# Changing a nanobody against an ArnR1-like winged helix domain

A surface that mixes charged side chains with aromatic and aliphatic ones poses a chemical problem: a binder must cover the oily patches without stranding the polar groups beside them. This is the situation on a largely helical face of our target, an ArnR1-like winged helix-turn-helix domain-containing protein from Candidatus Bathyarchaeota archaeon. Every structure and every effect on binding here is a computed prediction, not a measurement.

Target sequence: MAVNKSSGNSHRGRLDIISDILEASRRKVRKTQLMYRCNLSFKQVEHYLGFLLERKLLCHVDGDPCTFKITSKGERFLQAYKSLLRLMG

Starting nanobody: QVQLVESGGGSVQPGESLRLSCQASGRISDLSSIAWYRQAPGKQRELVARIYRTGTKLYGDSAWGRFTISRDNTRNTVYLQMTSLNVEDTAVYYCNGARKLSEDPLDYDEYWGRGTQVTVSS

Residues are numbered sequentially along each chain, not by an antibody scheme. The nanobody's CDR2 and nearby framework meet the target around Glu46, Leu53, Glu54 and Pro65, while CDR3 lies over the target's His47, Tyr48 and Phe51. Each mutant is made from, and compared with, the best design so far, called the working design. All changes are in the binder.

## Ala98Pro + Tyr108Arg

Will the target be bound less tightly after Ala98Pro + Tyr108Arg?

Result: Yes, far less tightly, by prediction. In CDR3, Ala98 only grazes the target's His47, while Tyr108 rests against it and forms a hydrogen bond. The mutant cannot be placed reliably, so its contacts are unknown. Proline may distort the loop, or arginine may be repelled by the target's Lys43.

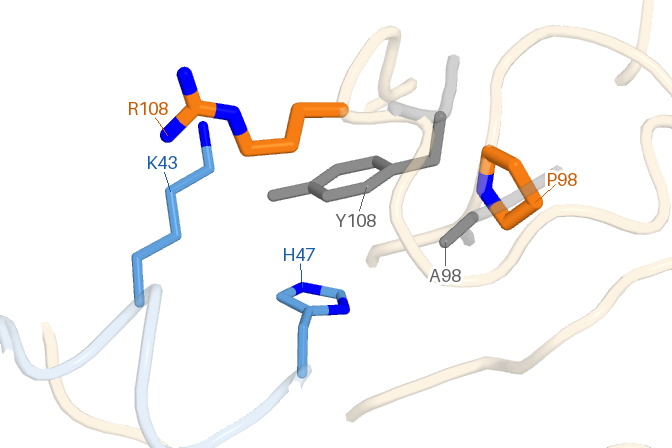
Tyr108Arg and Ala98Pro overlaid on the earlier pose near target Lys43 and His47, with old side chains gray, new ones orange and target residues blue. In every panel, a dashed line is a polar contact in that particular model; the text counts only contacts that most of the models share.

## Thr54Ile + Leu58Ser

What's the predicted effect of Thr54Ile + Leu58Ser on binding?

Result: Negative, and strongly so. In CDR2, Thr54 hydrogen-bonds to the target's Glu54, and Leu58 leans on its Glu46 and Phe68. No dependable binding arrangement emerges. Isoleucine lacks the hydroxyl and serine offers little nonpolar surface, so either could be responsible.

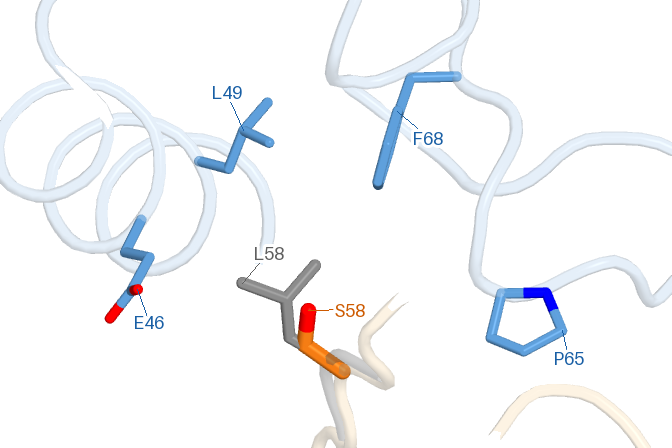
Leu58Ser overlaid on the earlier pose, with target Glu46, Leu49, Pro65 and Phe68.

## Thr56Val

In what direction, if any, would Thr56Val move binding?

Result: Upward, in the prediction. Thr56 in CDR2 touches the target's Leu53, and valine touches Glu54 as well. Replacing a hydroxyl with a methyl keeps the shape and probably suits the neighboring leucine better. Elsewhere, binder Asp104 gains a salt bridge to target Arg14, and binder Tyr37 stops resting against target Glu46. Val56 joins the working design.

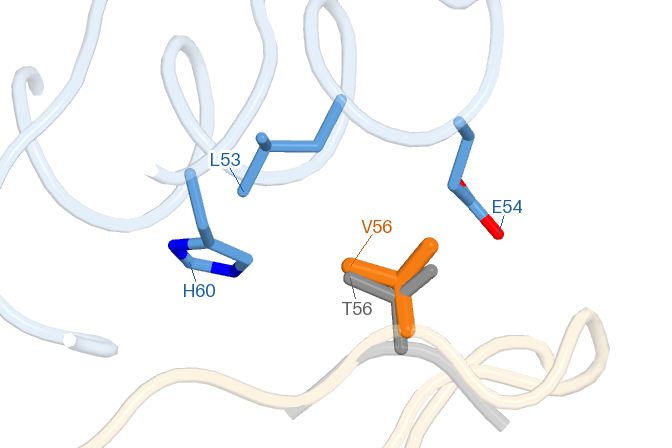
Thr56Val with target Leu53, Glu54 and His60.

## Arg50Lys

Will the target be bound less tightly after Arg50Lys?

Result: Yes, the model expects weaker binding. In the current working design, Arg50 of CDR2 only brushes the target's Glu46 and His47, whereas lysine forms a salt bridge with Glu46. Binder Asp61 also gains a bridge to target Arg30, and the backbone of binder Glu103 hydrogen-bonds to target Arg14, though the Asp104 bridge to Arg14 disappears. These mostly favorable-looking contacts do not explain the decline.

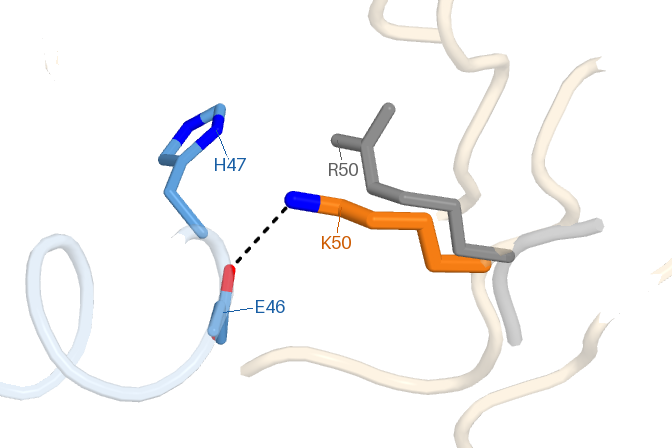
Arg50Lys with target Glu46 and His47.

## Tyr52Phe

How is Tyr52Phe expected to affect binding?

Result: Positively. Tyr52 in CDR2 hydrogen-bonds to the backbone of target Glu46 and lies against target Gly50 and Glu54. Phenylalanine gives up the bond but keeps both contacts, suggesting that the ring is what matters: glycine leaves room for it to approach the helix.

Binder Tyr37 now reaches target Lys43, binder Leu58 reaches target Leu49, and binder Asp61 pairs with target Arg30, while binder Asp104 loses hold of target Arg14. Phe52 is carried forward.

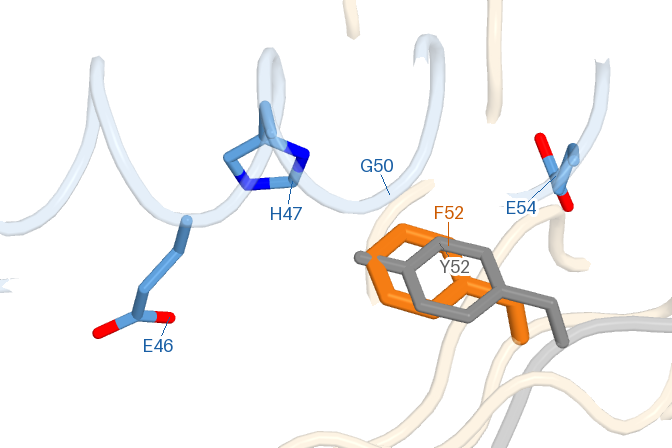
Tyr52Phe with target Glu46, His47, Gly50 and Glu54.

## Tyr108Ile

Which way, if at all, would Tyr108Ile move binding?

Result: Neither way; predicted binding stays about level. Isoleucine still covers the target's His47 without tyrosine's hydrogen bond, so that bond seems dispensable. Binder Leu106 picks up target Lys43 and His47, while binder Tyr37 and Trp64 part from target Lys43 and Asp64, respectively. The working design keeps Tyr108.

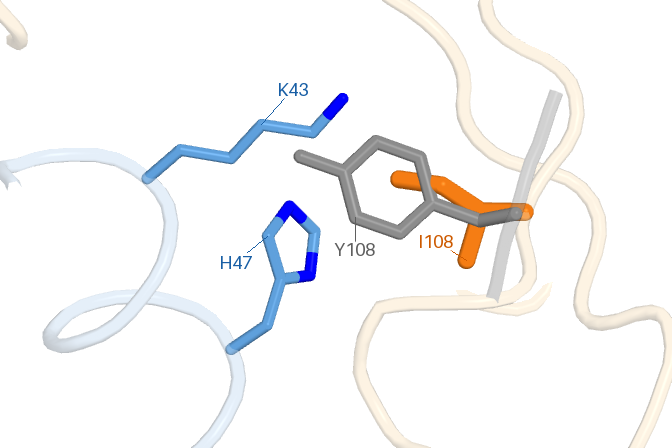
Tyr108Ile with target Lys43 and His47.

## Val56Ala

Will Val56Ala loosen the hold on the target?

Result: Yes, according to the prediction. Alanine still meets the target's Leu53 but no longer its Glu54, and the hydrogen bond from binder Thr54 to Glu54 is also lost. Valine's bulk probably fills this space and helps position the glutamate. Val56 stays.

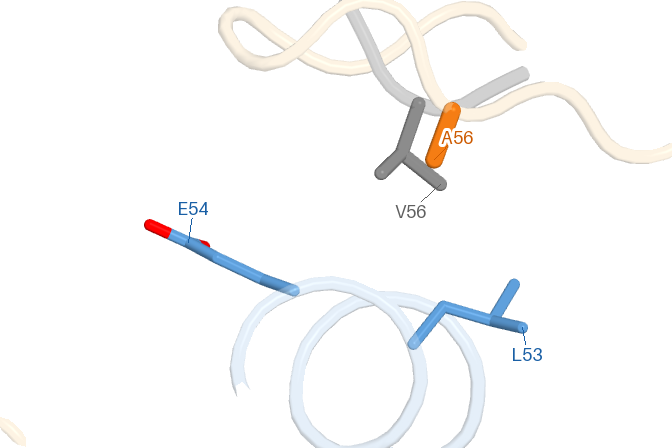
Val56Ala with target Leu53 and Glu54.

## Arg50Asn + Asp104Ser

What's the computed effect of Arg50Asn + Asp104Ser?

Result: Negative, by a wide margin. Binder Arg50 now forms a salt bridge with target Glu46, despite the like charge of target Lys43 nearby. Asp104 in CDR3 only skims target Arg14 and Tyr48. The mutant's position is too uncertain to interpret. Losing the bridge is a plausible cause, but the changes are not separated.

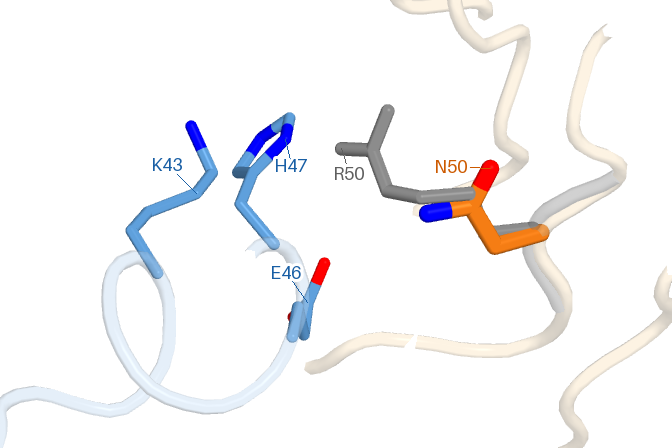
Arg50Asn overlaid on the earlier pose, with target Lys43, Glu46 and His47.

## Pro105Leu + Leu106Ile

In what direction, if any, would Pro105Leu + Leu106Ile shift binding?

Result: Steeply downward, the model predicts. In CDR3, Pro105 nestles among the target's Arg14, His47, Tyr48 and Phe51, and Leu106 lies against its Gln44 and Tyr48. No credible complex is found. Both replacements are nonpolar, so the trouble may be shape, from either the lost proline ring or isoleucine's branching near the backbone.

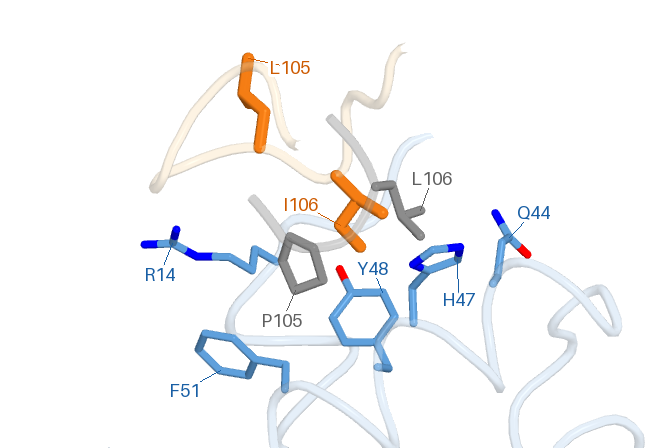
Pro105Leu and Leu106Ile overlaid on the earlier pose, with target Arg14, Gln44, His47, Tyr48 and Phe51.

## Leu106Asn

Will the target be held less tightly after Leu106Asn?

Result: Yes, predicted binding is much weaker. Leucine's contacts with target Gln44 and Tyr48 have no clear counterpart, because the mutant finds no convincing fit. Asparagine is similar in size but polar, and burying its amide against the tyrosine may be costly.

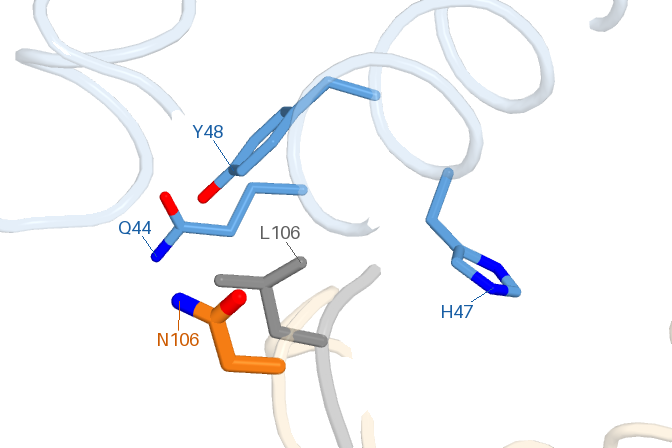
Leu106Asn overlaid on the earlier pose, with target Gln44, His47 and Tyr48.

## Phe52Asn

What verdict describes the predicted effect of Phe52Asn?

Result: Negative, heavily so. The ring that covers target Gly50 and Glu54 is gone, and the model cannot settle on a placement. Tyrosine and phenylalanine both serve here, so the helix probably needs a broad, flat surface that a small amide cannot supply.

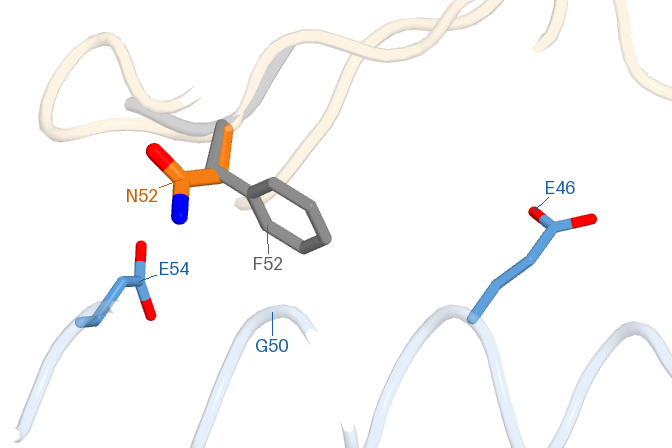
Phe52Asn overlaid on the earlier pose, with target Glu46, Gly50 and Glu54.

## Arg50Tyr

Where, if anywhere, would Arg50Tyr take binding?

Result: Far downward, as computed. Tyrosine cannot reproduce arginine's salt bridge with target Glu46, and no trustworthy pose remains. Removing the charge near target Lys43 apparently does not compensate, and the rigid ring may also fit poorly.

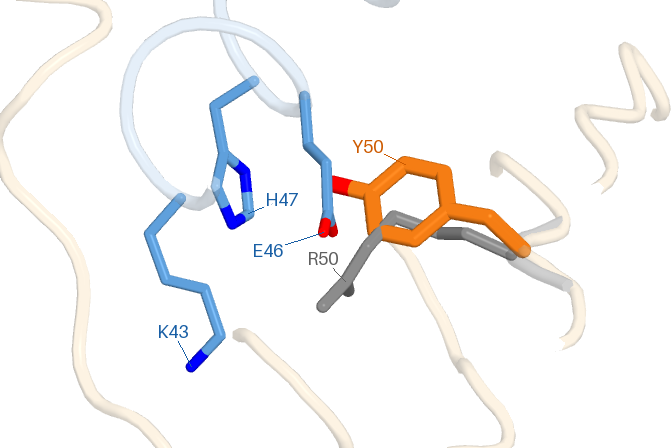
Arg50Tyr overlaid on the earlier pose, with target Lys43, Glu46 and His47.

## Thr54Ser

Will the target be bound less tightly after Thr54Ser?

Result: No, about equally tightly in the model. Serine keeps both the hydrogen bond and the close contact with target Glu54, suggesting that threonine's methyl adds little. The working design retains Thr54.

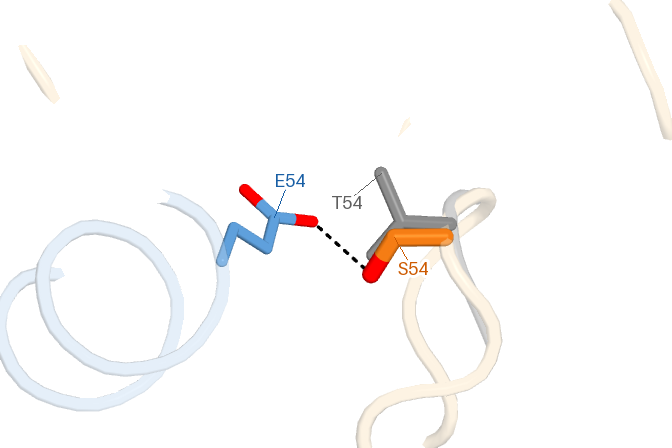
Thr54Ser with target Glu54.

## Pro105Arg

What is Pro105Arg predicted to do to binding?

Result: Harm, and a great deal of it. Proline fits compactly against the target's His47, Tyr48 and Phe51, whereas the mutant has no well-defined location. Arginine probably crowds these rings, brings positive charge toward target Arg14 and removes proline's restraint on the loop.

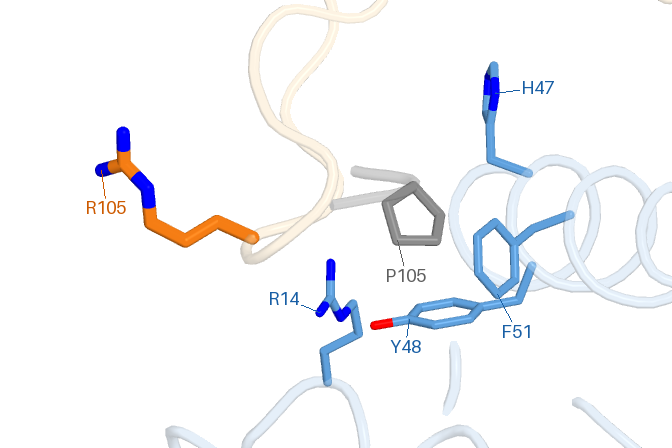
Pro105Arg overlaid on the earlier pose, with target Arg14, His47, Tyr48 and Phe51.

## Leu106Ile + Tyr108Arg

In what direction, if any, would Leu106Ile + Tyr108Arg move binding?

Result: Sharply downward, by prediction. The changes alter the binder's contacts with target Gln44, Tyr48 and His47, and the resulting complex is too uncertain to read. Each has appeared in another poorly scoring pair, but neither alone, so we cannot assign the blame.

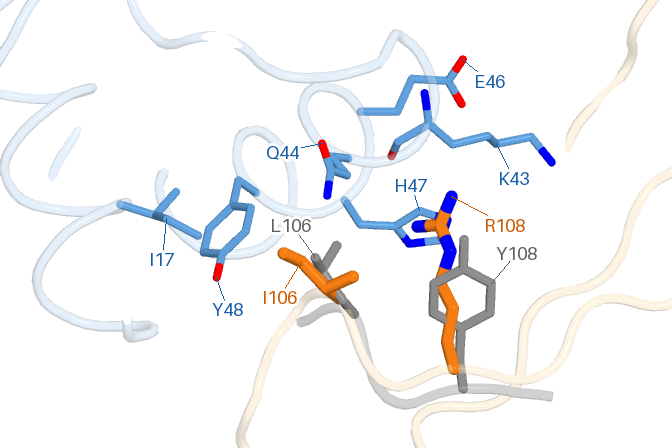
Tyr108Arg and Leu106Ile overlaid on the earlier pose, with target Ile17, Lys43, Gln44, Glu46, His47 and Tyr48.

## Leu106Ala + Tyr108Ile

Will the target be bound less tightly after Leu106Ala + Tyr108Ile?

Result: No, tighter binding is predicted. Alanine keeps leucine's contacts with target Gln44 and Tyr48. Isoleucine loses the hydrogen bond to target His47 but touches both it and Lys43. Binder Arg50 now lies against His47, binder Asp104 hydrogen-bonds to target Tyr48, and binder Tyr37 leaves Lys43.

Tyr108Ile alone is neutral, so the gain seems to need Ala106, either by itself or in partnership. Smaller side chains may let CDR3 sit closer. Both changes enter the working design.

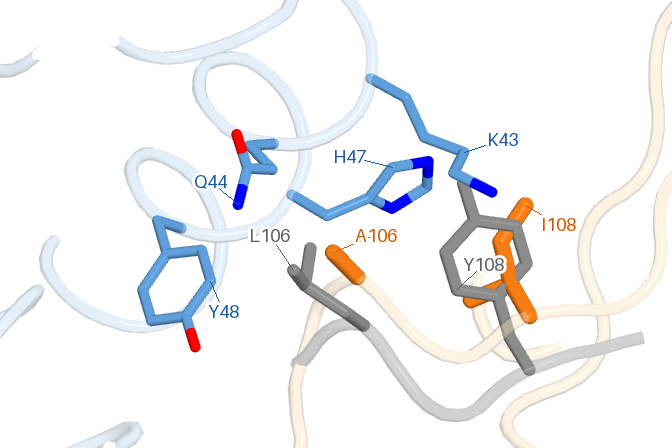
Leu106Ala and Tyr108Ile with target Lys43, Gln44, His47 and Tyr48.

## Thr54Arg + Pro105Gly

What's the modelled effect of Thr54Arg + Pro105Gly?

Result: Negative, severely. The binder loses the hydroxyl bonded to target Glu54 and the ring set against target His47, Tyr48 and Phe51, and cannot be positioned with confidence. Arginine might be too long to pair with that glutamate, or glycine might slacken CDR3.

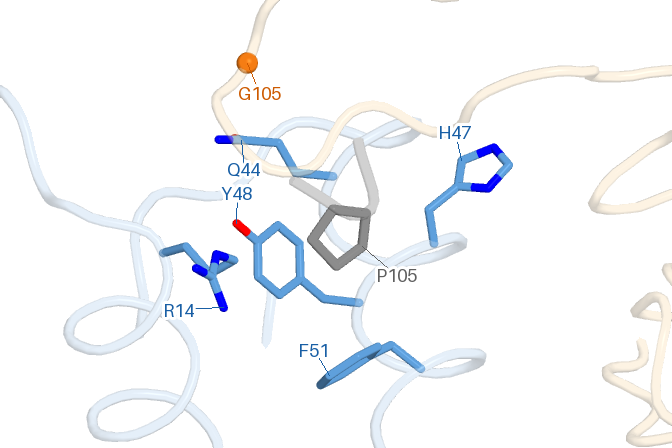
Pro105Gly overlaid on the earlier pose, with target Arg14, Gln44, His47, Tyr48 and Phe51.

## Arg50Lys, in the Ala106 and Ile108 background

Which way, if any, would Arg50Lys move binding now?

Result: Neither way; the prediction is essentially unchanged. Arginine bridges to target Glu46 and touches His47. Lysine keeps the bridge, lies against Glu46 and hydrogen-bonds to His47, while binder Tyr37 and Phe52 gain contacts with Glu46 and His47, respectively. The same change was unfavorable earlier, so its effect appears to depend on its surroundings. Arg50 stays.

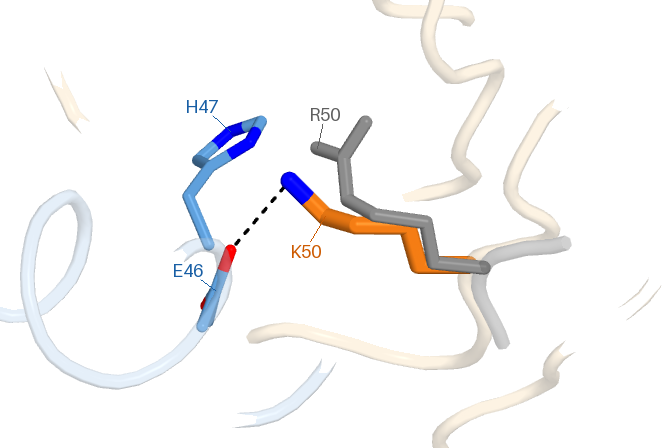
Arg50Lys with target Glu46 and His47.

## The final design

The best design carries Tyr52Phe + Thr56Val + Leu106Ala + Tyr108Ile. Its predicted binding is far better than at the start, though the modelled interface is only moderately confident.

Final nanobody: QVQLVESGGGSVQPGESLRLSCQASGRISDLSSIAWYRQAPGKQRELVARIFRTGVKLYGDSAWGRFTISRDNTRNTVYLQMTSLNVEDTAVYYCNGARKLSEDPADIDEYWGRGTQVTVSS

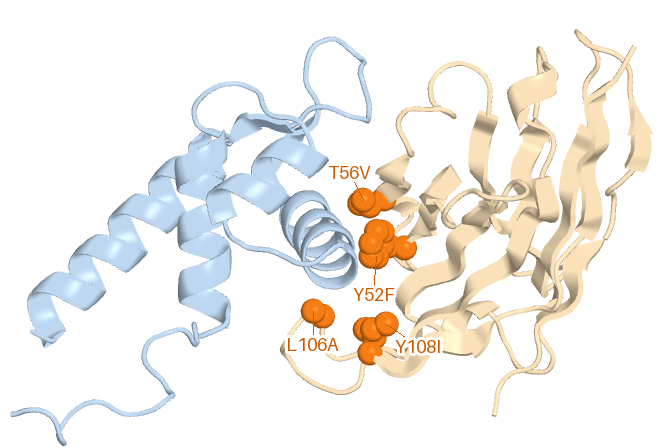
The final complex, with the target pale blue, the binder pale orange and side chains that differ from the start as orange spheres.

## What this target wants

In CDR2, the predictions favor a positive charge at position 50, preferably arginine, facing target Glu46, and phenylalanine at 52 over target Gly50. They favor a small hydroxyl side chain at 54 for target Glu54, and valine at 56 beside target Leu53.

In CDR3, they favor proline at 105 against the target's His47, Tyr48 and Phe51, with alanine at 106 and isoleucine at 108 as a pair. Binder Tyr37, Leu47, Leu58, Tyr59, Asp61, Trp64 and Asp104 make further contacts, though none is tested alone.

The predictions argue against tyrosine at 50, asparagine at 52 or 106, alanine at 56 and arginine at 105. Arginine at 108 and isoleucine at 106 are suspect, but only from paired changes. Overall, they favor snug nonpolar contacts along the helix, with polar partners kept for the target's Glu46 and Glu54.